User: The target is a PITH domain-containing protein from Agaricomycetes: MDEATPLDTPSESQAGYGDSTNLFQVVDRDKVNGLNLTVPEDAKELIKSWDMRENTEKYVDSGVDDQLIINVPFTQNVRLRSVLLKLGHGEWAPQRLRLYVNHPSGVGFDEADSLRTQLDIALLQGQSNVTEYPLRVAAFSNVFSISLFFSDAVGEEVTRMYYVGFKGDARQPTKDPNTHLDIAAEHSADAKVIDRLTEKNNTQVQIR
The starting nanobody, numbered sequentially along its chain, is: EVQLVESGGGLVQAGGSLRLSCVASGITLSGKLLAWYRQPPGNERDWVATILGDKTRYADSVKGRFTVSRDNAKNTLYLQMNSLEPEDTATYYCWDDWNKIWGQGTLVTVSS

Modelled complex:
Amino acid sequence: MDEATPLDTPSESQAGYGDSTNLFQVVDRDKVNGLNLTVPEDAKELIKSWDMRENTEKYVDSGVDDQLIINVPFTQNVRLRSVLLKLGHGEWAPQRLRLYVNHPSGVGFDEADSLRTQLDIALLQGQSNVTEYPLRVAAFSNVFSISLFFSDAVGEEVTRMYYVGFKGDARQPTKDPNTHLDIAAEHSADAKVIDRLTEKNNTQVQIR
Amino acid sequence: EVQLVESGGGLVQAGGSLRLSCVASGITLSGKLLAWYRQPPGNERDWVATILGDKTRYADSVKGRFTVSRDNAKNTLYLQMNSLEPEDTATYYCWDDWNKIWGQGTLVTVSS
Repeated sequence: MDEATPLDTPSESQAGYGDSTNLFQVVDRDKVNGLNLTVPEDAKELIKSWDMRENTEKYVDSGVDDQLIINVPFTQNVRLRSVLLKLGHGEWAPQRLRLYVNHPSGVGFDEADSLRTQLDIALLQGQSNVTEYPLRVAAFSNVFSISLFFSDAVGEEVTRMYYVGFKGDARQPTKDPNTHLDIAAEHSADAKVIDRLTEKNNTQVQIR
Repeated sequence: EVQLVESGGGLVQAGGSLRLSCVASGITLSGKLLAWYRQPPGNERDWVATILGDKTRYADSVKGRFTVSRDNAKNTLYLQMNSLEPEDTATYYCWDDWNKIWGQGTLVTVSS
């Protein structure tokens, strides 16, 4: 961003997200589970309210290698528009994310390579804050669960995650944009800028 | 019914060896992440070793002395424990990461 208007004006950035809400309240947090976690019971600690999204005191580490899967069921069908992530730092940062939707029992490691992924992307590295990753609407229009397969940690040994969140619509949208405005305070103020950075920087990690 | 049953614990002198077994029933262990944990008397449960496919990882305190392995035909997870020390005294539990179940535990006592 070179010399355009001060892009950081949150009102402009947030206009594109006035139609989406944070889906924290419809994650079935007690049924969130993970595979290959050092502390098996900590998967649900990734699901934090928006005001706690940057808290790093609770986190999840992968166990035997740098792969982990988080299975996230919702209490109702949702339309997902983006995922929100806070990755581990440095050598603990995963570089790849695969998304799988609507697997009732979750996705295991033995089937992950053979199942159809709905998204398979490189994760943006070096971000200090929660980062928003847009999802293609058609693939994520009717989701009751999502599995997130993080892999390829920079250090090749352990993947760490701090936060997983979602934006979208919890039911068929009412025709009431005011409902979205009432929840708009949970939207990331800088999400639009992050989207462009994510798309531009999607492909590279410098490691020497 | 789904269960994991550990066996092979007992009293052994320091420097000795034991092999623990964890037999699964009602589930298949093939393709699963499996682990051993231990709980020393009066202490919290500690991670010991994990296996997934051909990958293994060990706690530093047991690396080089313990070996985790699996026999899918027998639906059994093993922990070979060599060069045992009194500090290895604990109840040992197996863990099935997919099904989220613990075994009942088997006691290992290492005397000096």

Expert: Every structure and effect on binding here is a computed prediction, not a measurement.

User: What does K55M do in the binder's CDR2?

Expert: It is predicted to be damaging. Lys55 lies against the target's Asp65 and forms a salt bridge with it. Methionine has similar length but no charge, and the candidate has no reliable pose, suggesting that the charge matters.

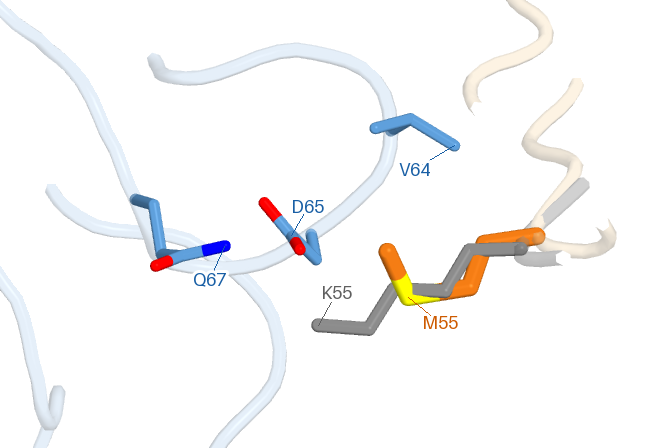
K55M near target Val64, Asp65 and Gln67, with the old side chain gray, the new orange and target residues blue. Only one of the repeated predictions is pictured each time, with dashes for its possible hydrogen bonds; the text goes by what most predictions agree on, which may be fewer bonds.

User: And W95M, in CDR3?

Expert: The prediction is that it is damaging. Trp95 rests against the target's Pro40, and aromatic rings stack well on proline. Flexible methionine lacks that flat face, which may explain why this candidate's placement is uncertain.

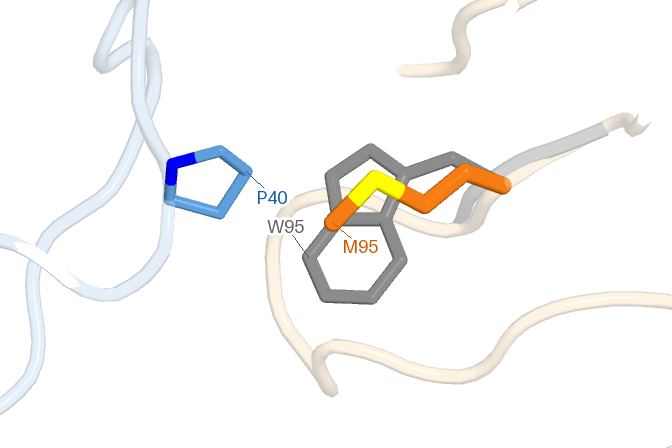
W95M near target Pro40, overlaid on the earlier pose.

User: How does R57I fare in CDR2?

Expert: This edit is predicted to be damaging too. Arg57 hydrogen-bonds to the backbone of target Gly63 and leans on Val64. Isoleucine's shorter side chain cannot donate a hydrogen bond, and no dependable pose emerges.

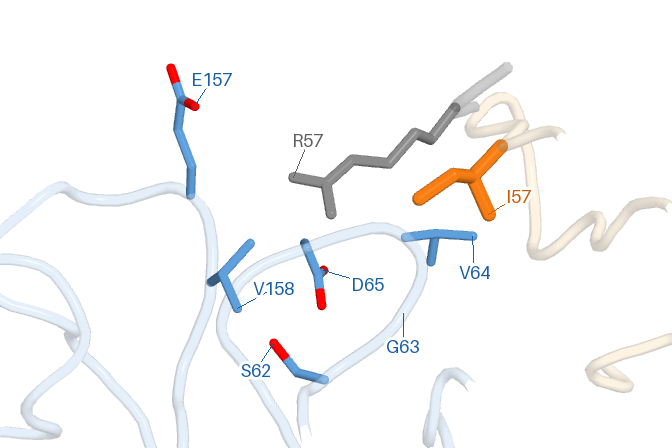
R57I near target Gly63, Val64 and Glu157.

User: What about W98Y, in CDR3?

Expert: The edit comes out as damaging in the prediction. Trp98 covers the target's Leu35 and its loop from Ser105 to Gly108. Tyrosine is aromatic but perhaps too narrow to span that patch, and the binder's position becomes unclear.

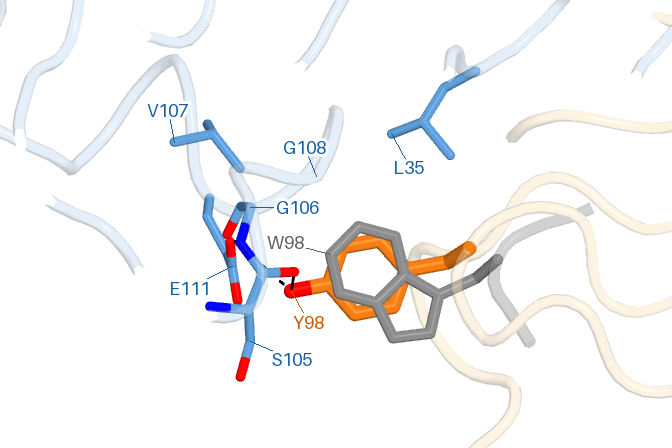
W98Y near target Leu35 and Ser105 to Gly108.

User: And W98I?

Expert: Isoleucine is also predicted to be damaging. It is nonpolar but much smaller than tryptophan, and yields no convincing pose against the same patch. Hydrophobicity alone seems insufficient.

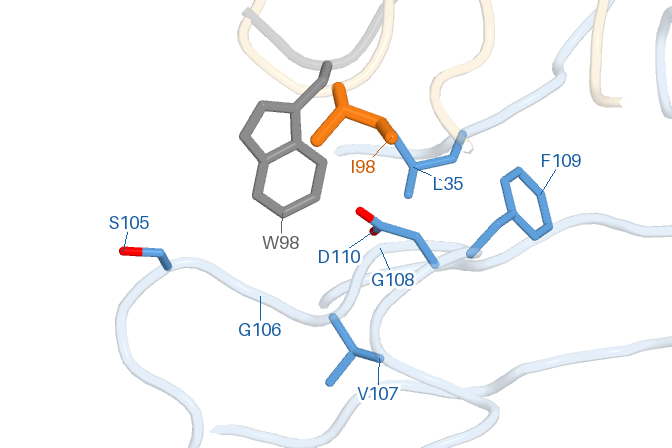
W98I near target Leu35 and Ser105 to Asp110.

User: What happens with G31R, in CDR1?

Expert: A damaging effect is predicted. Gly31 only grazes the target's Asp110. Arginine could in principle pair with that acid, but the candidate has no trustworthy pose. The loop may need glycine's small size or flexibility.

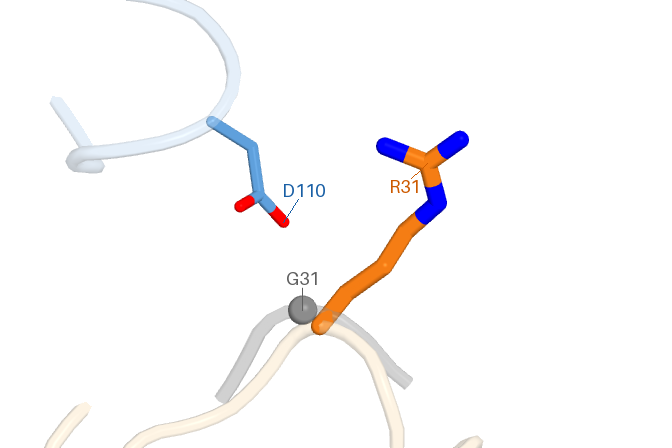
G31R near target Asp110.

User: What does K55N do?

Expert: It is predicted to be damaging. Asparagine is polar, but short and neutral, so it cannot replace the salt bridge to target Asp65. As with methionine, the pose is unresolved.

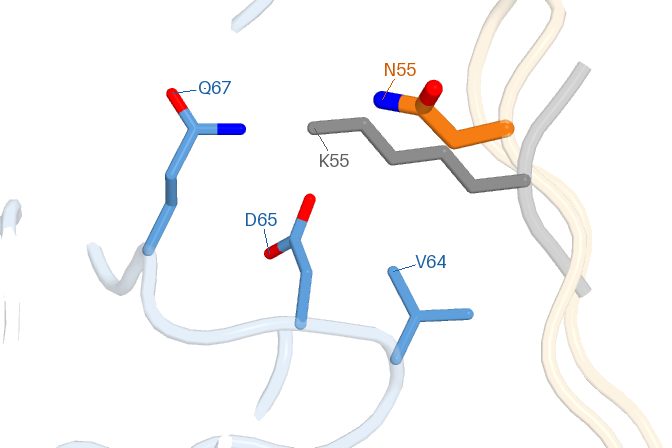
K55N near target Val64, Asp65 and Gln67.

User: And W98D?

Expert: The predicted effect is damaging. Aspartate puts a small, charged group where tryptophan covers target Leu35 and Val107, and no credible pose results. All three replacements are consistent with a need for a broad ring.

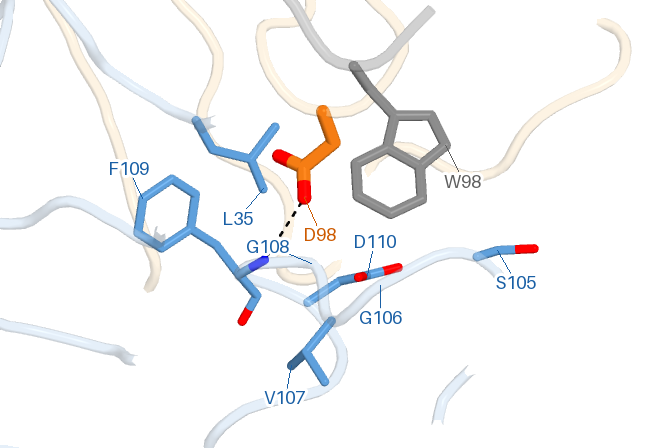
W98D near target Leu35 and Ser105 to Asp110.

User: How does L52Y fare in CDR2?

Expert: It is predicted to be strongly advantageous and becomes the current lead. Leu52 sits against target Val64 and Phe109. Tyrosine keeps the Phe109 contact and adds a hydrogen bond to Asp110, so a ring with a polar tip appears to suit this spot.

The binder's framework also engages: Tyr37 hydrogen-bonds to the backbone of target Leu37 and touches Thr38, while binder Arg45 forms a salt bridge with target Glu41. Binder Trp98 loses its contact with target Ser105.

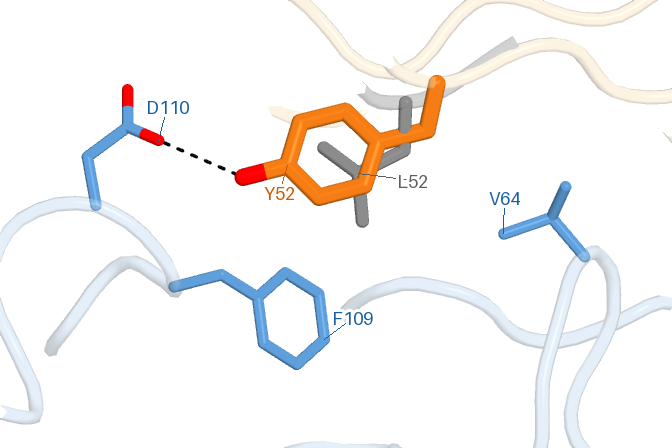
L52Y near target Val64, Phe109 and Asp110.

User: What does R57N do to that lead?

Expert: The prediction marks it as severely damaging. In this lead, Arg57 contacts target Gly63 and Val64 and forms a salt bridge with Glu157. Asparagine retains the Gly63 backbone hydrogen bond and the Val64 contact, but loses the salt bridge and the snug fit against Gly63. Arginine's reach and charge probably both count.

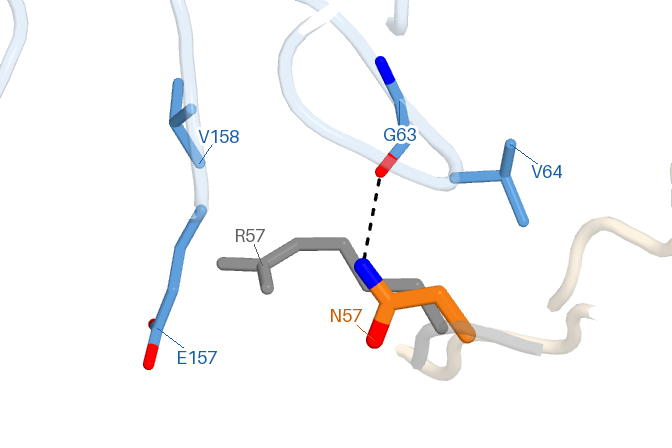
R57N near target Gly63, Val64 and Glu157.

User: And W95V?

Expert: Valine is predicted to be highly damaging, and the binder has no clear placement. Like methionine, it offers no ring to target Pro40, which supports the stacking explanation.

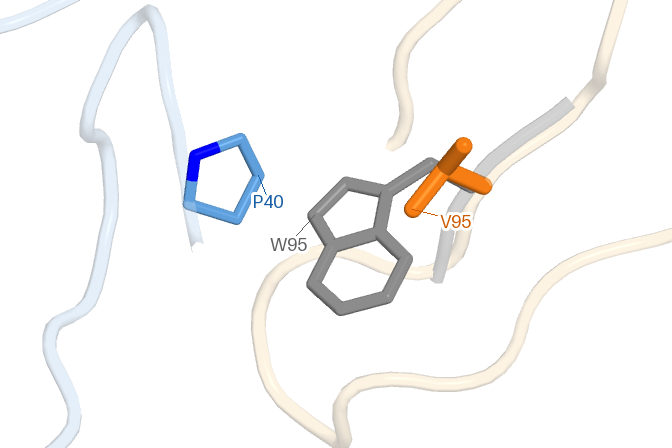
W95V near target Pro40, overlaid on the earlier pose.

User: What about T56R, in CDR2?

Expert: This one is predicted to be advantageous, so the current lead now carries L52Y and T56R. Both threonine and arginine merely brush target Val64, and the contacts do not explain the gain.

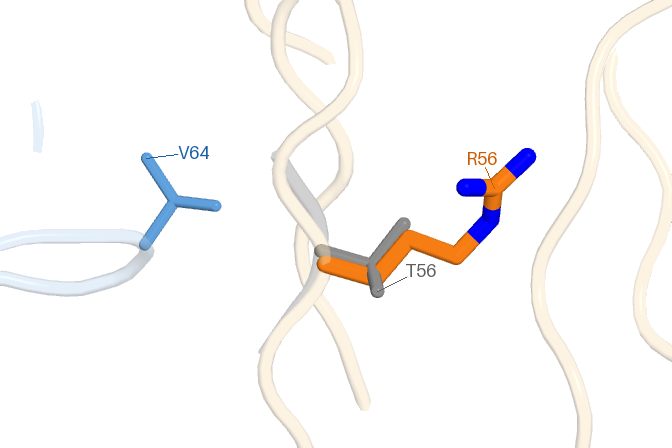
T56R near target Val64.

User: What does S30D do in CDR1?

Expert: It is predicted to be tolerated, leaving things about level, and is not carried forward. Neither serine nor aspartate consistently touches the target. Binder Trp98 picks up a contact with target Gly106, without evident benefit.

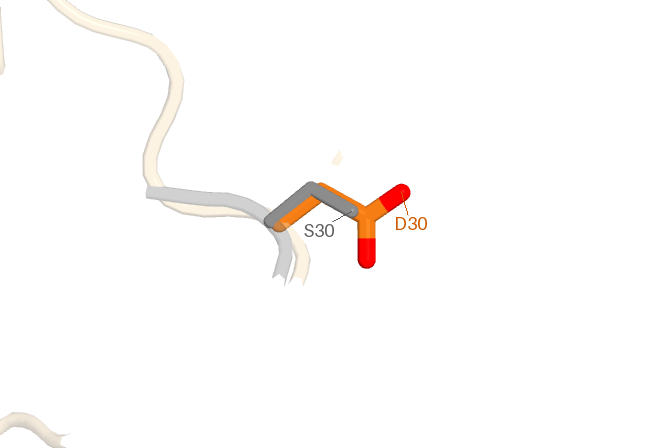
S30D, with no target residue close enough to draw.

User: How about Y52H?

Expert: Histidine is predicted to be very damaging. In the current lead, Tyr52 rests on target Val64, which the smaller, more polar histidine hardly reaches. Given that leucine also fares worse, tyrosine's size and reach seem to matter.

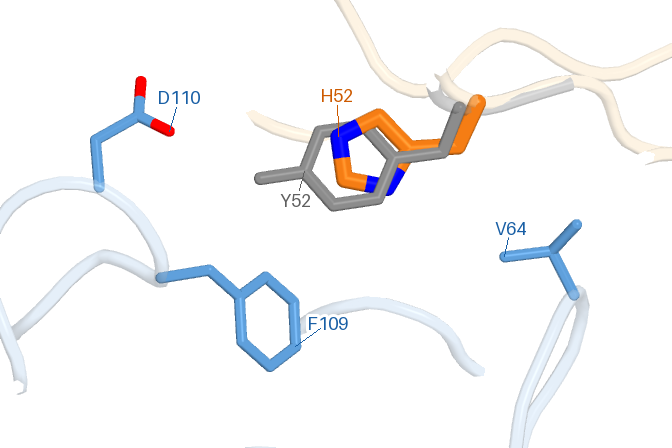
Y52H near target Val64, Phe109 and Asp110.

User: And Y58S, in CDR2?

Expert: The edit is predicted to be advantageous and joins L52Y and T56R in the current lead. Neither residue makes a lasting target contact, so the effect is probably indirect. Binder Trp47 now meets target Gly63 and binder Tyr52 regains target Phe109, while binder Trp102 leaves target Pro40. Removing the bulky ring may let nearby residues settle differently.

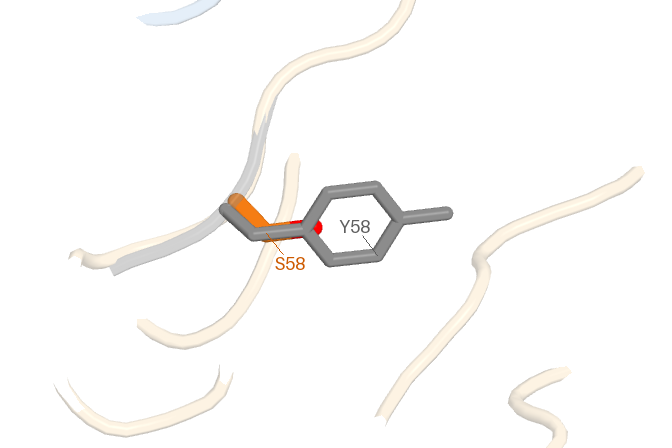
Y58S, with no target residue close enough to draw.

User: What happens with K55Y?

Expert: A heavily damaging effect is predicted, with no well-defined pose. Tyrosine, like methionine and asparagine, lacks the positive charge to pair with target Asp65, and its bulk apparently cannot compensate.

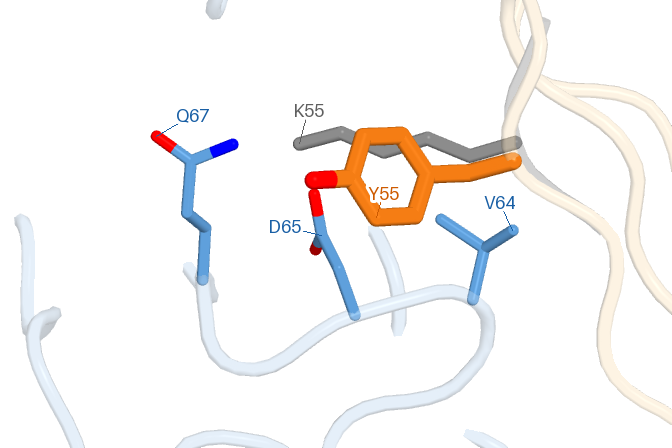
K55Y near target Val64, Asp65 and Gln67, overlaid on the earlier pose.

User: What about K100Y, in CDR3?

Expert: It is predicted to be severely damaging. Lys100 lies along target Asn33 and hydrogen-bonds to the Gly34 backbone. Tyrosine keeps both interactions, adds packing and a backbone hydrogen bond with target Pro40, and binder Trp98 gains target Gly106. These added contacts leave the setback unexplained.

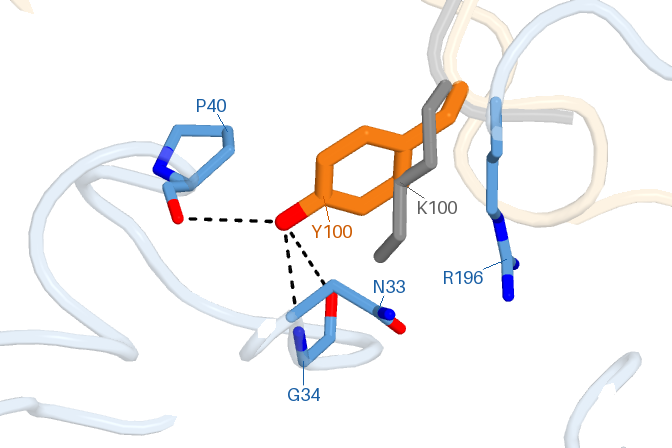
K100Y near target Asn33, Gly34 and Pro40, with the old binder overlaid on the new pose.

User: And I51P, in CDR2?

Expert: Proline is predicted to be strongly damaging. Ile51 only skims target Val64, and proline makes no consistent contact, but the whole binder shifts. Its Leu33 trades target Asn36 for Leu35, and its Tyr37 loses the backbone hydrogen bonds to target Leu37 and Thr38. New contacts from binder Trp47 to target Val64 and from binder Lys55 to target Asp66 do not make up for this. Proline may distort the backbone supporting CDR2.

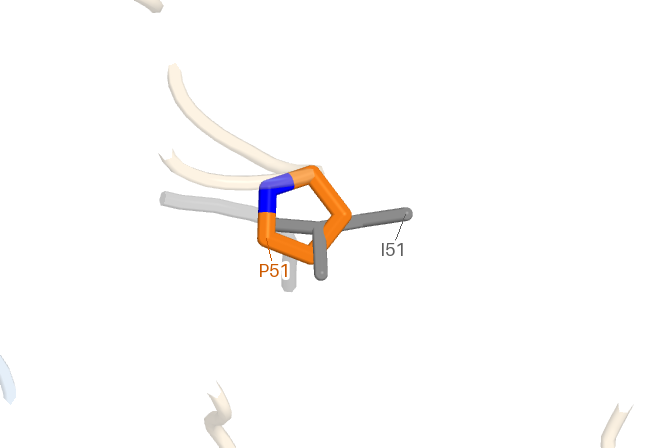
I51P, with the old binder overlaid on the new pose and no target residue close enough to draw.

User: Which design is best overall?

Expert: The one carrying L52Y, T56R and Y58S, which is predicted to be far better than the start and has a confidently modelled interface.

Its sequence is: EVQLVESGGGLVQAGGSLRLSCVASGITLSGKLLAWYRQPPGNERDWVATIYGDKRRSADSVKGRFTVSRDNAKNTLYLQMNSLEPEDTATYYCWDDWNKIWGQGTLVTVSS

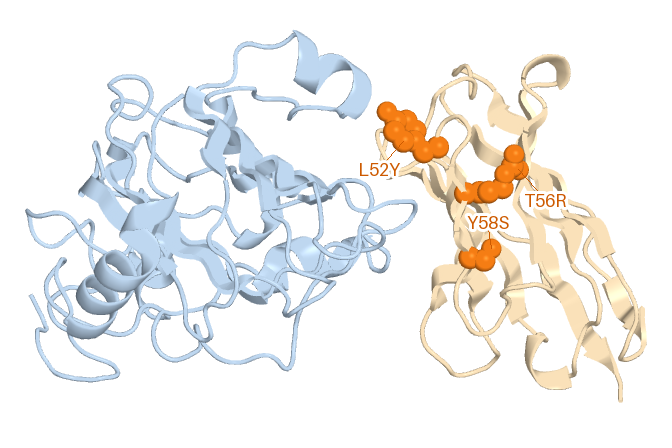
The final complex, with the target pale blue, the binder pale orange and the changed side chains as orange spheres.

User: What does this target want from a binder?

Expert: The predictions favor large aromatic side chains at three binder positions: Trp95 on target Pro40, Trp98 across target Leu35, Val107 and Gly108, and Tyr52 against target Val64 and Phe109. They also favor long, positive side chains: Lys55 paired with target Asp65, Arg57 at the Gly63 backbone, and Lys100 at Asn33 and Gly34. Arg57's salt bridge to Glu157 appears in an earlier lead but not in the final model.

The target's stretch from Gly34 to Thr38 offers backbone hydrogen bonds, taken up by binder Lys100, Asp97 and Tyr37. Binder Leu33, Trp47 and Thr50 add packing, though these three, Tyr37 and Asp97 are never varied. At the margins, arginine at binder position 56 and serine at 58 are favored for less clear reasons.

The predictions argue against shrinking the three key aromatics, removing the positive charges, putting arginine in place of binder Gly31 or introducing proline at 51. They also caution against choosing an edit just because it adds contacts.